A binder to this site on the putative metal-dependent hydrolase JZ786_18640 from Alicyclobacillus must match a chemically mixed surface, with charged loops, a strand, and helices bearing both histidines and nonpolar side chains. Effects on binding are assessed by computation, and neither structures nor outcomes are measured.

The target sequence is: MDLSYPIGKPQIPETLNDTVIESWIRDVEAAPALLRQAVAGLDEGQLDSPYRPDGWTVRQVVHHLADTHLHTYTNFKHALTEENPPIKPIDINAWAQLPDSMSGDIEMSLLMFQGIQSRWAVLLRSMTRQDFERSFEHPKSGLRNLGTILGVYAWHAKHHTAHITKLRERMGW

The starting design, a 69-residue minibinder of three helices, is: QEVKNGRSFEQRLEDIEEKFKAVQKGKAEPTEEDLEEIDELLDIAMARGDDEALISAAYMSAIYAMLLR

Predicted complex (target, then binder):
């Protein structure tokens, strides 16, 4: 079992048709409830357990999902209101070491994530096919179009949720 | 094999990311060889547990597949 990639890599089809986009929007909408279910009933010691050797704790994973999906949501807004705007990447490892990630109550980020994904879904459902072709610019890897990034981050939420559910399965929790 | 022609994984990723930016600007042509390199780097990023590299390589793989079609 691959502890780092329990659901494998993102699967991005060559054609981003309406059916594919709708499927990803539904994944965005479903992710908050699935994350809550994944952490339901865990005590503080379980939350502070790493999902793999030398990996983040369950607590850090929950806060990371809120942080990165907030970042992506705001980058969507920049790309919809500006032409190829530059974005500032976050240092995910440095952010995971900040006090609110290390010891913060997960309910804070469960609520944030629910709000972020709900607002993002409203925005996504308003977008035209041309809107999904808009991009933002990552300083290292260049332009990233919104349709493909939606697919990556629909996977990203499932990826980290699977880190938690597979840990529970391994530990008998 | 993470090292190829004396280049580390990190150097290989940086090199293809620079090529990708040039392709996006119309200053270079995408090639099947580029896609093979990207897909190999994606597999290495998965084995290393390197989420940032995996996301970058996965994005580039998706775009190259569209461009070469």

Each variant derives from, and is compared with, the incumbent, the best design so far. Mutations always refer to the binder.

Glu17→Asp + Asp51→Leu alters a first-helix residue lying against target Lys140 and Ser141 and a third-helix residue hydrogen-bonded to target Tyr5. The variant is strongly disfavored by the calculation. No reliable binding arrangement emerges, so contacts cannot apportion the blame.

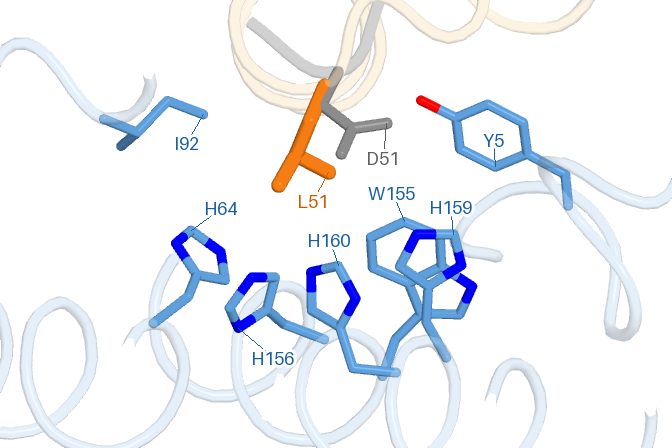
Asp51→Leu with target Tyr5, His64, His156 and His160, showing the old side chain in gray, the new in orange and target residues in blue. Each close-up shows one of several predicted models, with close polar atoms joined by dashes; the text counts only contacts that most of the models share.

Gln24→Met + Asp51→Phe + Tyr59→Leu replaces side chains that hydrogen-bond, respectively, to the target's Leu143 backbone, Tyr5 and Asn145. Predicted affinity decreases sharply, and the binder's placement is again uncertain. Losing these polar groups together is a plausible cause.

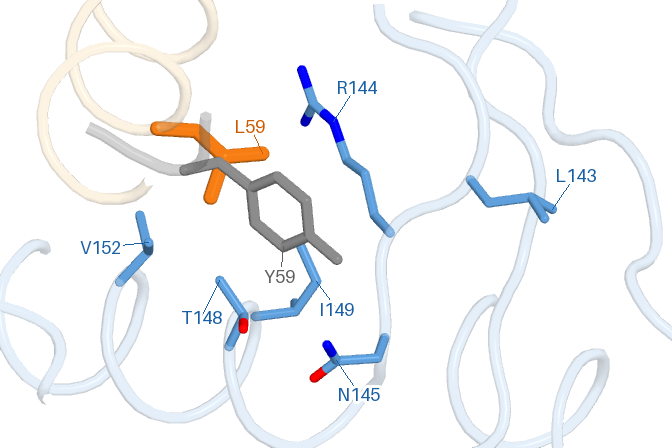
Tyr59→Leu with target Arg144, Asn145, Thr148 and Ile149.

Ala47→Glu changes a second-helix position without persistent target contact. It is predicted to strengthen binding and is carried forward. The glutamate also lacks a consistent partner, leaving the gain unexplained by contacts.

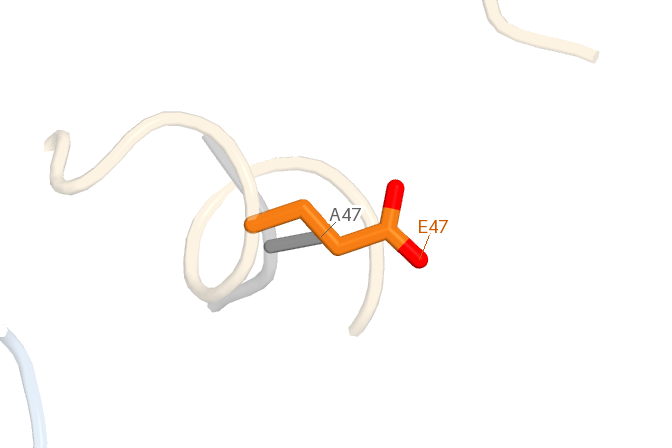
Ala47→Glu, with no target residue near enough to be drawn.

Phe20→Trp enlarges a first-helix ring resting on target Ser141. This variant is predicted to bind much more weakly. The indole gains a hydrogen bond to that serine's backbone, but its bulk may fit poorly beside the strand.

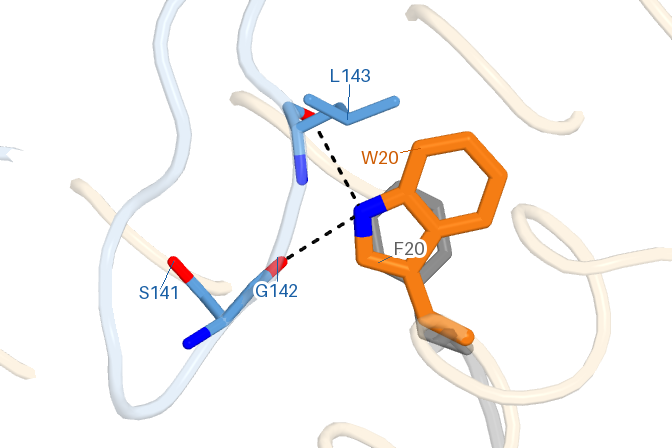
Phe20→Trp with target Ser141, Gly142 and Leu143.

Met46→Leu replaces a second-helix side chain touching target Tyr5, Gly8 and Lys9. The mutation is predicted to destabilize the complex. Leucine exchanges target Gly8 for Trp155, while binder Asp51 shifts its hydrogen bonding from target Tyr5 and His159 to His64. These mixed changes offer no clear explanation.

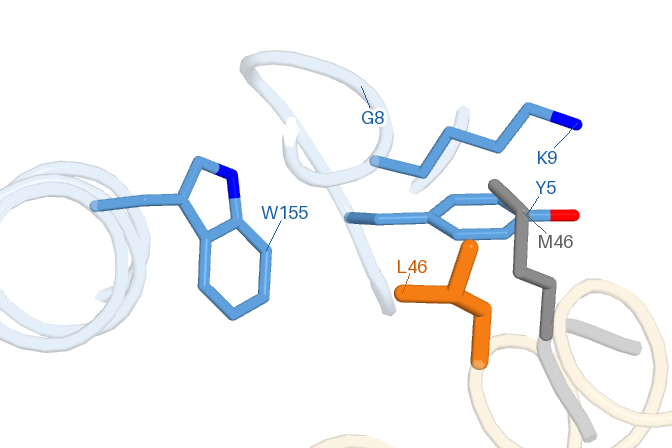
Met46→Leu with target Tyr5, Gly8, Lys9 and Trp155.

Lys21→Phe + Glu47→Ala restores the original alanine and removes a first-helix lysine that hydrogen-bonds to the backbone of target Pro139 and Lys140. The calculation strongly disfavors the pair. Phenylalanine touches target Glu137, Ser141 and Gly142 but cannot donate those bonds; undoing the earlier gain probably contributes too.

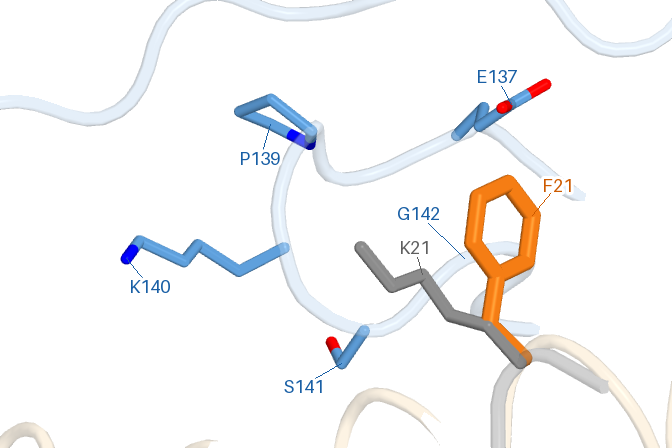
Lys21→Phe with target Glu137 and Pro139 through Gly142.

Lys25→Glu + Tyr59→Phe alters a first-helix lysine with no regular partner and the third-helix tyrosine hydrogen-bonded to target Leu143 and Asn145. Predicted affinity decreases greatly. The ring keeps its packing but loses those bonds, and binder Glu25 approaches target Glu137. Either the missing hydroxyl or charge repulsion could be responsible.

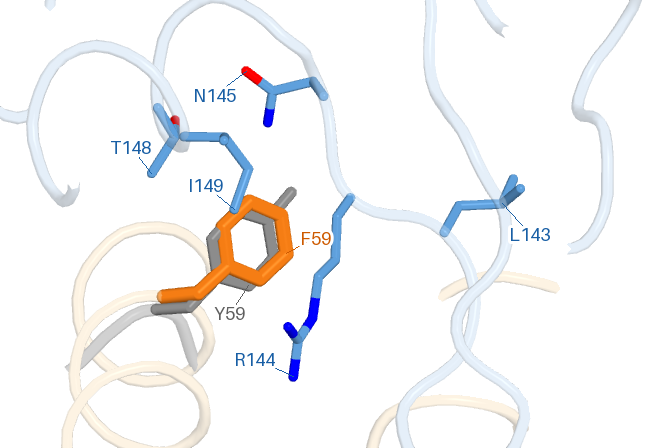
Tyr59→Phe with target Leu143, Arg144, Asn145, Thr148 and Ile149.

Ala65→Arg + Met66→Gln changes two residues late in the third helix that only graze target Glu14. The variant is predicted to bind much more tightly and becomes the incumbent. Binder Gln66 now rests against Glu14, while Arg65 remains marginal. Elsewhere, binder Asp43 pairs with target Lys9, and binder Asp51 turns toward target His64, although both shifts also accompany the disfavored Met46→Leu. A more polar, positive helix end may suit the acidic Glu14.

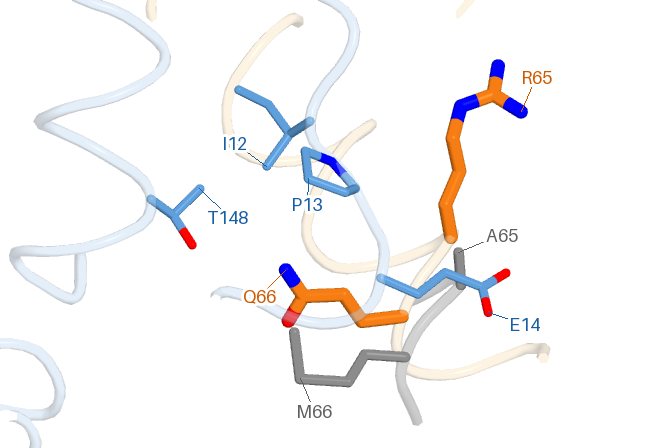
Ala65→Arg + Met66→Gln with target Ile12, Pro13, Glu14 and Thr148.

Met46→Leu + Ser61→Arg replaces the methionine, now touching only target Lys9, and a third-helix serine without lasting contact. The combination is predicted to stabilize the complex and is retained. Leucine meets target Tyr5 and Trp155. Although the new arginine lies near the like-charged target Lys9, binder Asp39 forms a salt bridge with that lysine, and binder Arg65 engages target Glu14 and the Ile12 backbone. Since leucine alone is disfavored on an earlier incumbent, the gain probably depends on Arg61 or the changed background.

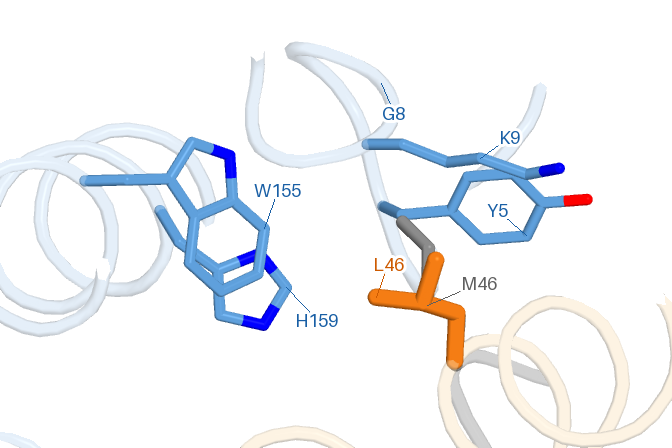
Met46→Leu with target Tyr5, Lys9, Trp155 and His159.

Glu17→Gln + Glu32→Leu neutralizes one glutamate beside target Lys140 and Ser141 and another, in the second helix, outside the interface. Predicted affinity is essentially unchanged, and the incumbent stands. Glutamine keeps the same contacts, suggesting that they need no charge.

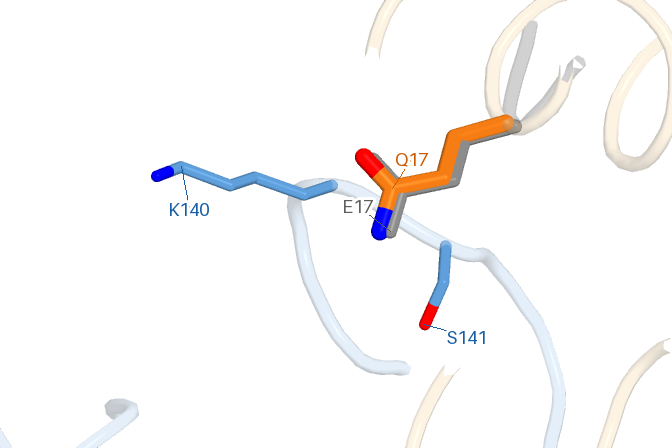
Glu17→Gln with target Lys140 and Ser141.

Glu47→His + Ala58→Leu + Tyr59→Asp changes a residue whose backbone bonds to target Ser4, an alanine against target Pro10 and Val152, and the tyrosine bonded to target Asn145. The variant is strongly disfavored by the calculation and has no dependable placement. Crowding at position 58 and loss of the aromatic ring are possible causes.

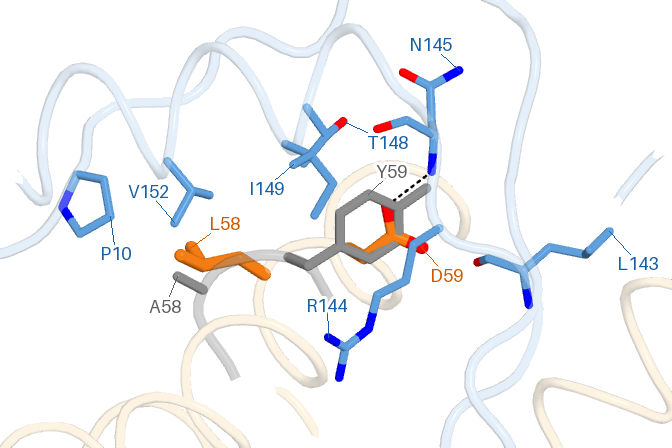
Ala58→Leu + Tyr59→Asp with target Pro10, Asn145, Ile149 and Val152.

Arg7→Lys + Glu17→Gln alters a loop residue with no regular target contact and the glutamate beside target Lys140 and Ser141. The calculation shows no real preference, so neither mutation is kept. Glutamine again preserves the local packing, and the new lysine remains unengaged.

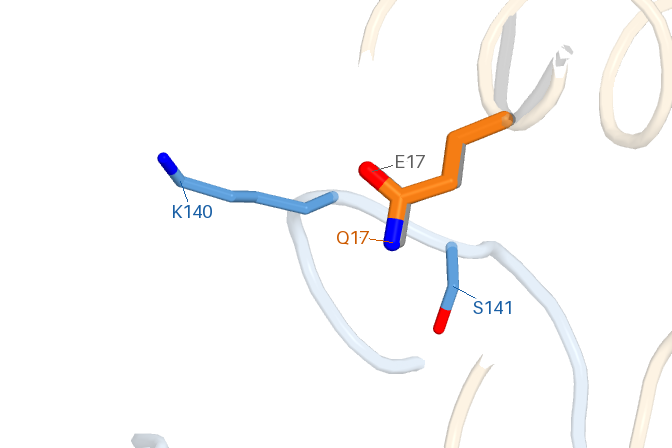
Glu17→Gln beside target Lys140 and Ser141.

Glu17→Gln + Val23→Ile + Leu54→Ala changes that same glutamate, a noncontacting first-helix valine and a third-helix leucine touching target Trp155. Predicted affinity increases, and all three mutations enter the incumbent. Alanine gives up the tryptophan contact, while binder Phe20, Gln24 and Asp43 gain contacts with target Ser141, Gly142 and Tyr5, respectively. As Gln17 appears neutral elsewhere, the other two mutations may let the helices settle differently.

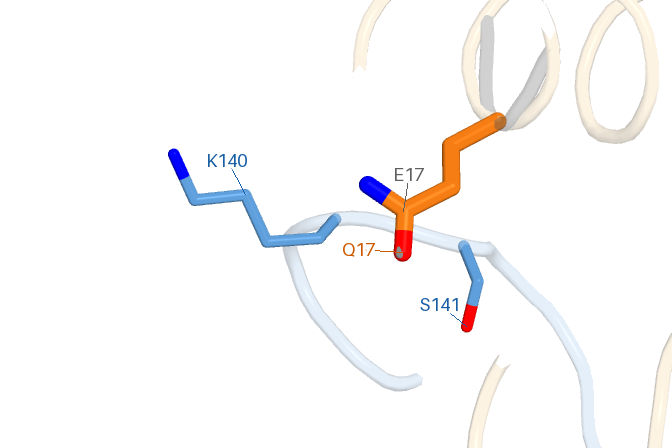
Glu17→Gln and the neighboring target Lys140 and Ser141.

Phe20→Met + Leu42→Tyr + Glu47→Ala replaces residues contacting target Ser141, Lys9 and, through the binder backbone, Arg52. It is predicted to weaken binding greatly. The second-helix tyrosine bonds to the backbone of target Pro10, but methionine scarcely reaches the strand, and binder Asp39 loses its salt bridge. Any of the three mutations could contribute.

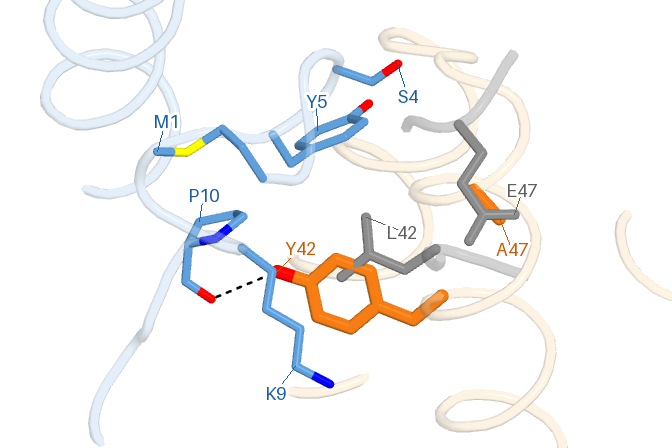
Leu42→Tyr + Glu47→Ala with target Ser4, Tyr5, Lys9 and Pro10.

Lys21→Phe + Glu52→Asp + Arg65→Glu alters the partners of the target's Pro139 backbone, His138 and Glu14, respectively. The variant is predicted to bind more weakly. All these polar links disappear, and the shorter third-helix aspartate touches target Ile92 instead. The remaining packing apparently fails to compensate.

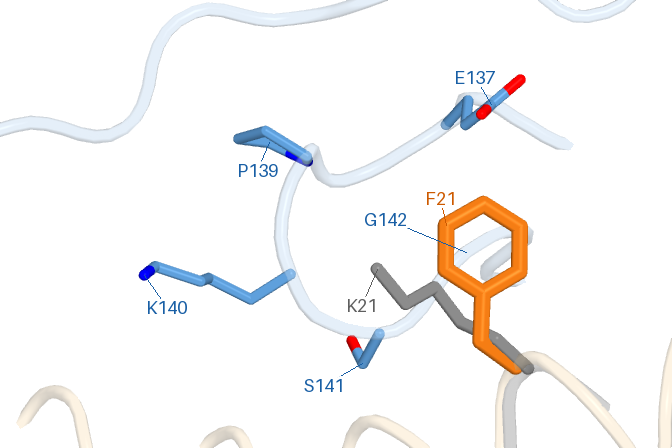
Lys21→Phe with target Pro139, Lys140, Ser141 and Gly142.

Phe20→Tyr + Leu46→Ile + Glu47→Ser changes the ring on target Ser141, the leucine on target Tyr5 and Trp155, and the residue backbone-bonded to target Arg52. The calculation disfavors it. Isoleucine and serine preserve those contacts and tyrosine bonds to the backbone of target Leu143, but binder Glu52 and Arg69 lose hydrogen bonds to target His138 and Thr15. New bonds may thus come at the expense of existing ones.

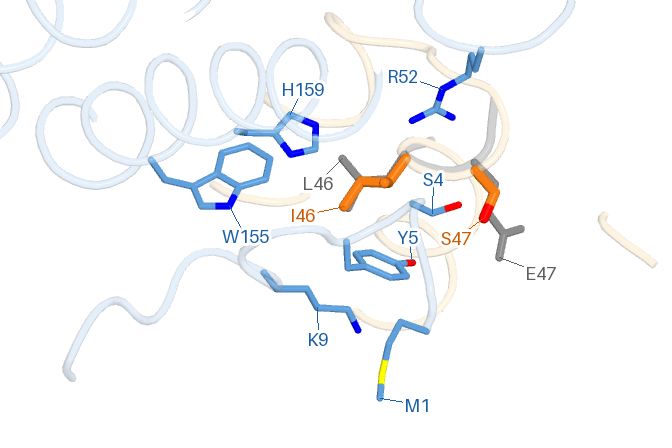
Leu46→Ile + Glu47→Ser with target Tyr5, Arg52 and Trp155.

The best design overall carries Glu17→Gln + Val23→Ile + Met46→Leu + Ala47→Glu + Leu54→Ala + Ser61→Arg + Ala65→Arg + Met66→Gln. It has a confidently modelled interface and is predicted to bind much more tightly than the start.

Its sequence is: QEVKNGRSFEQRLEDIQEKFKAIQKGKAEPTEEDLEEIDELLDIALERGDDEAAISAAYMRAIYRQLLR

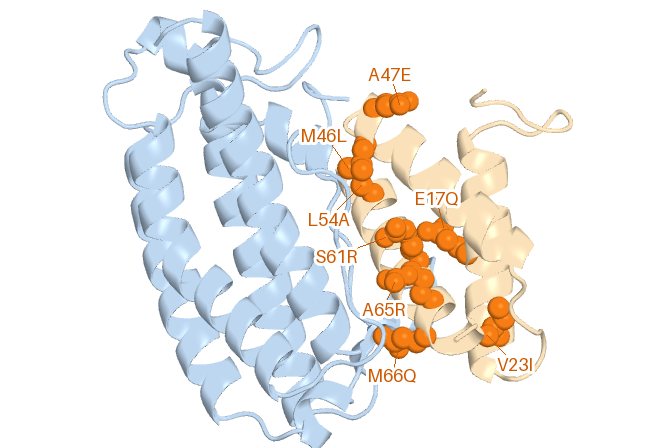
The final complex, with the target pale blue, the binder pale orange and side chains differing from the start as orange spheres.

Along target Pro139 to Leu143, the predictions favor phenylalanine at binder position 20 and hydrogen-bond donors, Lys21 and Gln24, while position 17 accepts glutamate or glutamine. In the second helix they favor Asp39 and Asp43 facing target Lys9, a nonpolar residue at 46 beside target Tyr5, and Glu47, whose benefit remains unexplained. In the third helix, the preferred design presents Asp51 and Glu52 to target histidines, Ile55 and a small Ala58 to target Val152, and Tyr59 for both packing and hydrogen bonding, with Arg65 and Gln66 beside target Glu14.

The predictions disfavor tryptophan at binder position 20. On the less direct evidence of combined mutations, they also argue against hydrophobic residues at 21 or 51, an acid at 65, and replacement of Glu47 or Tyr59.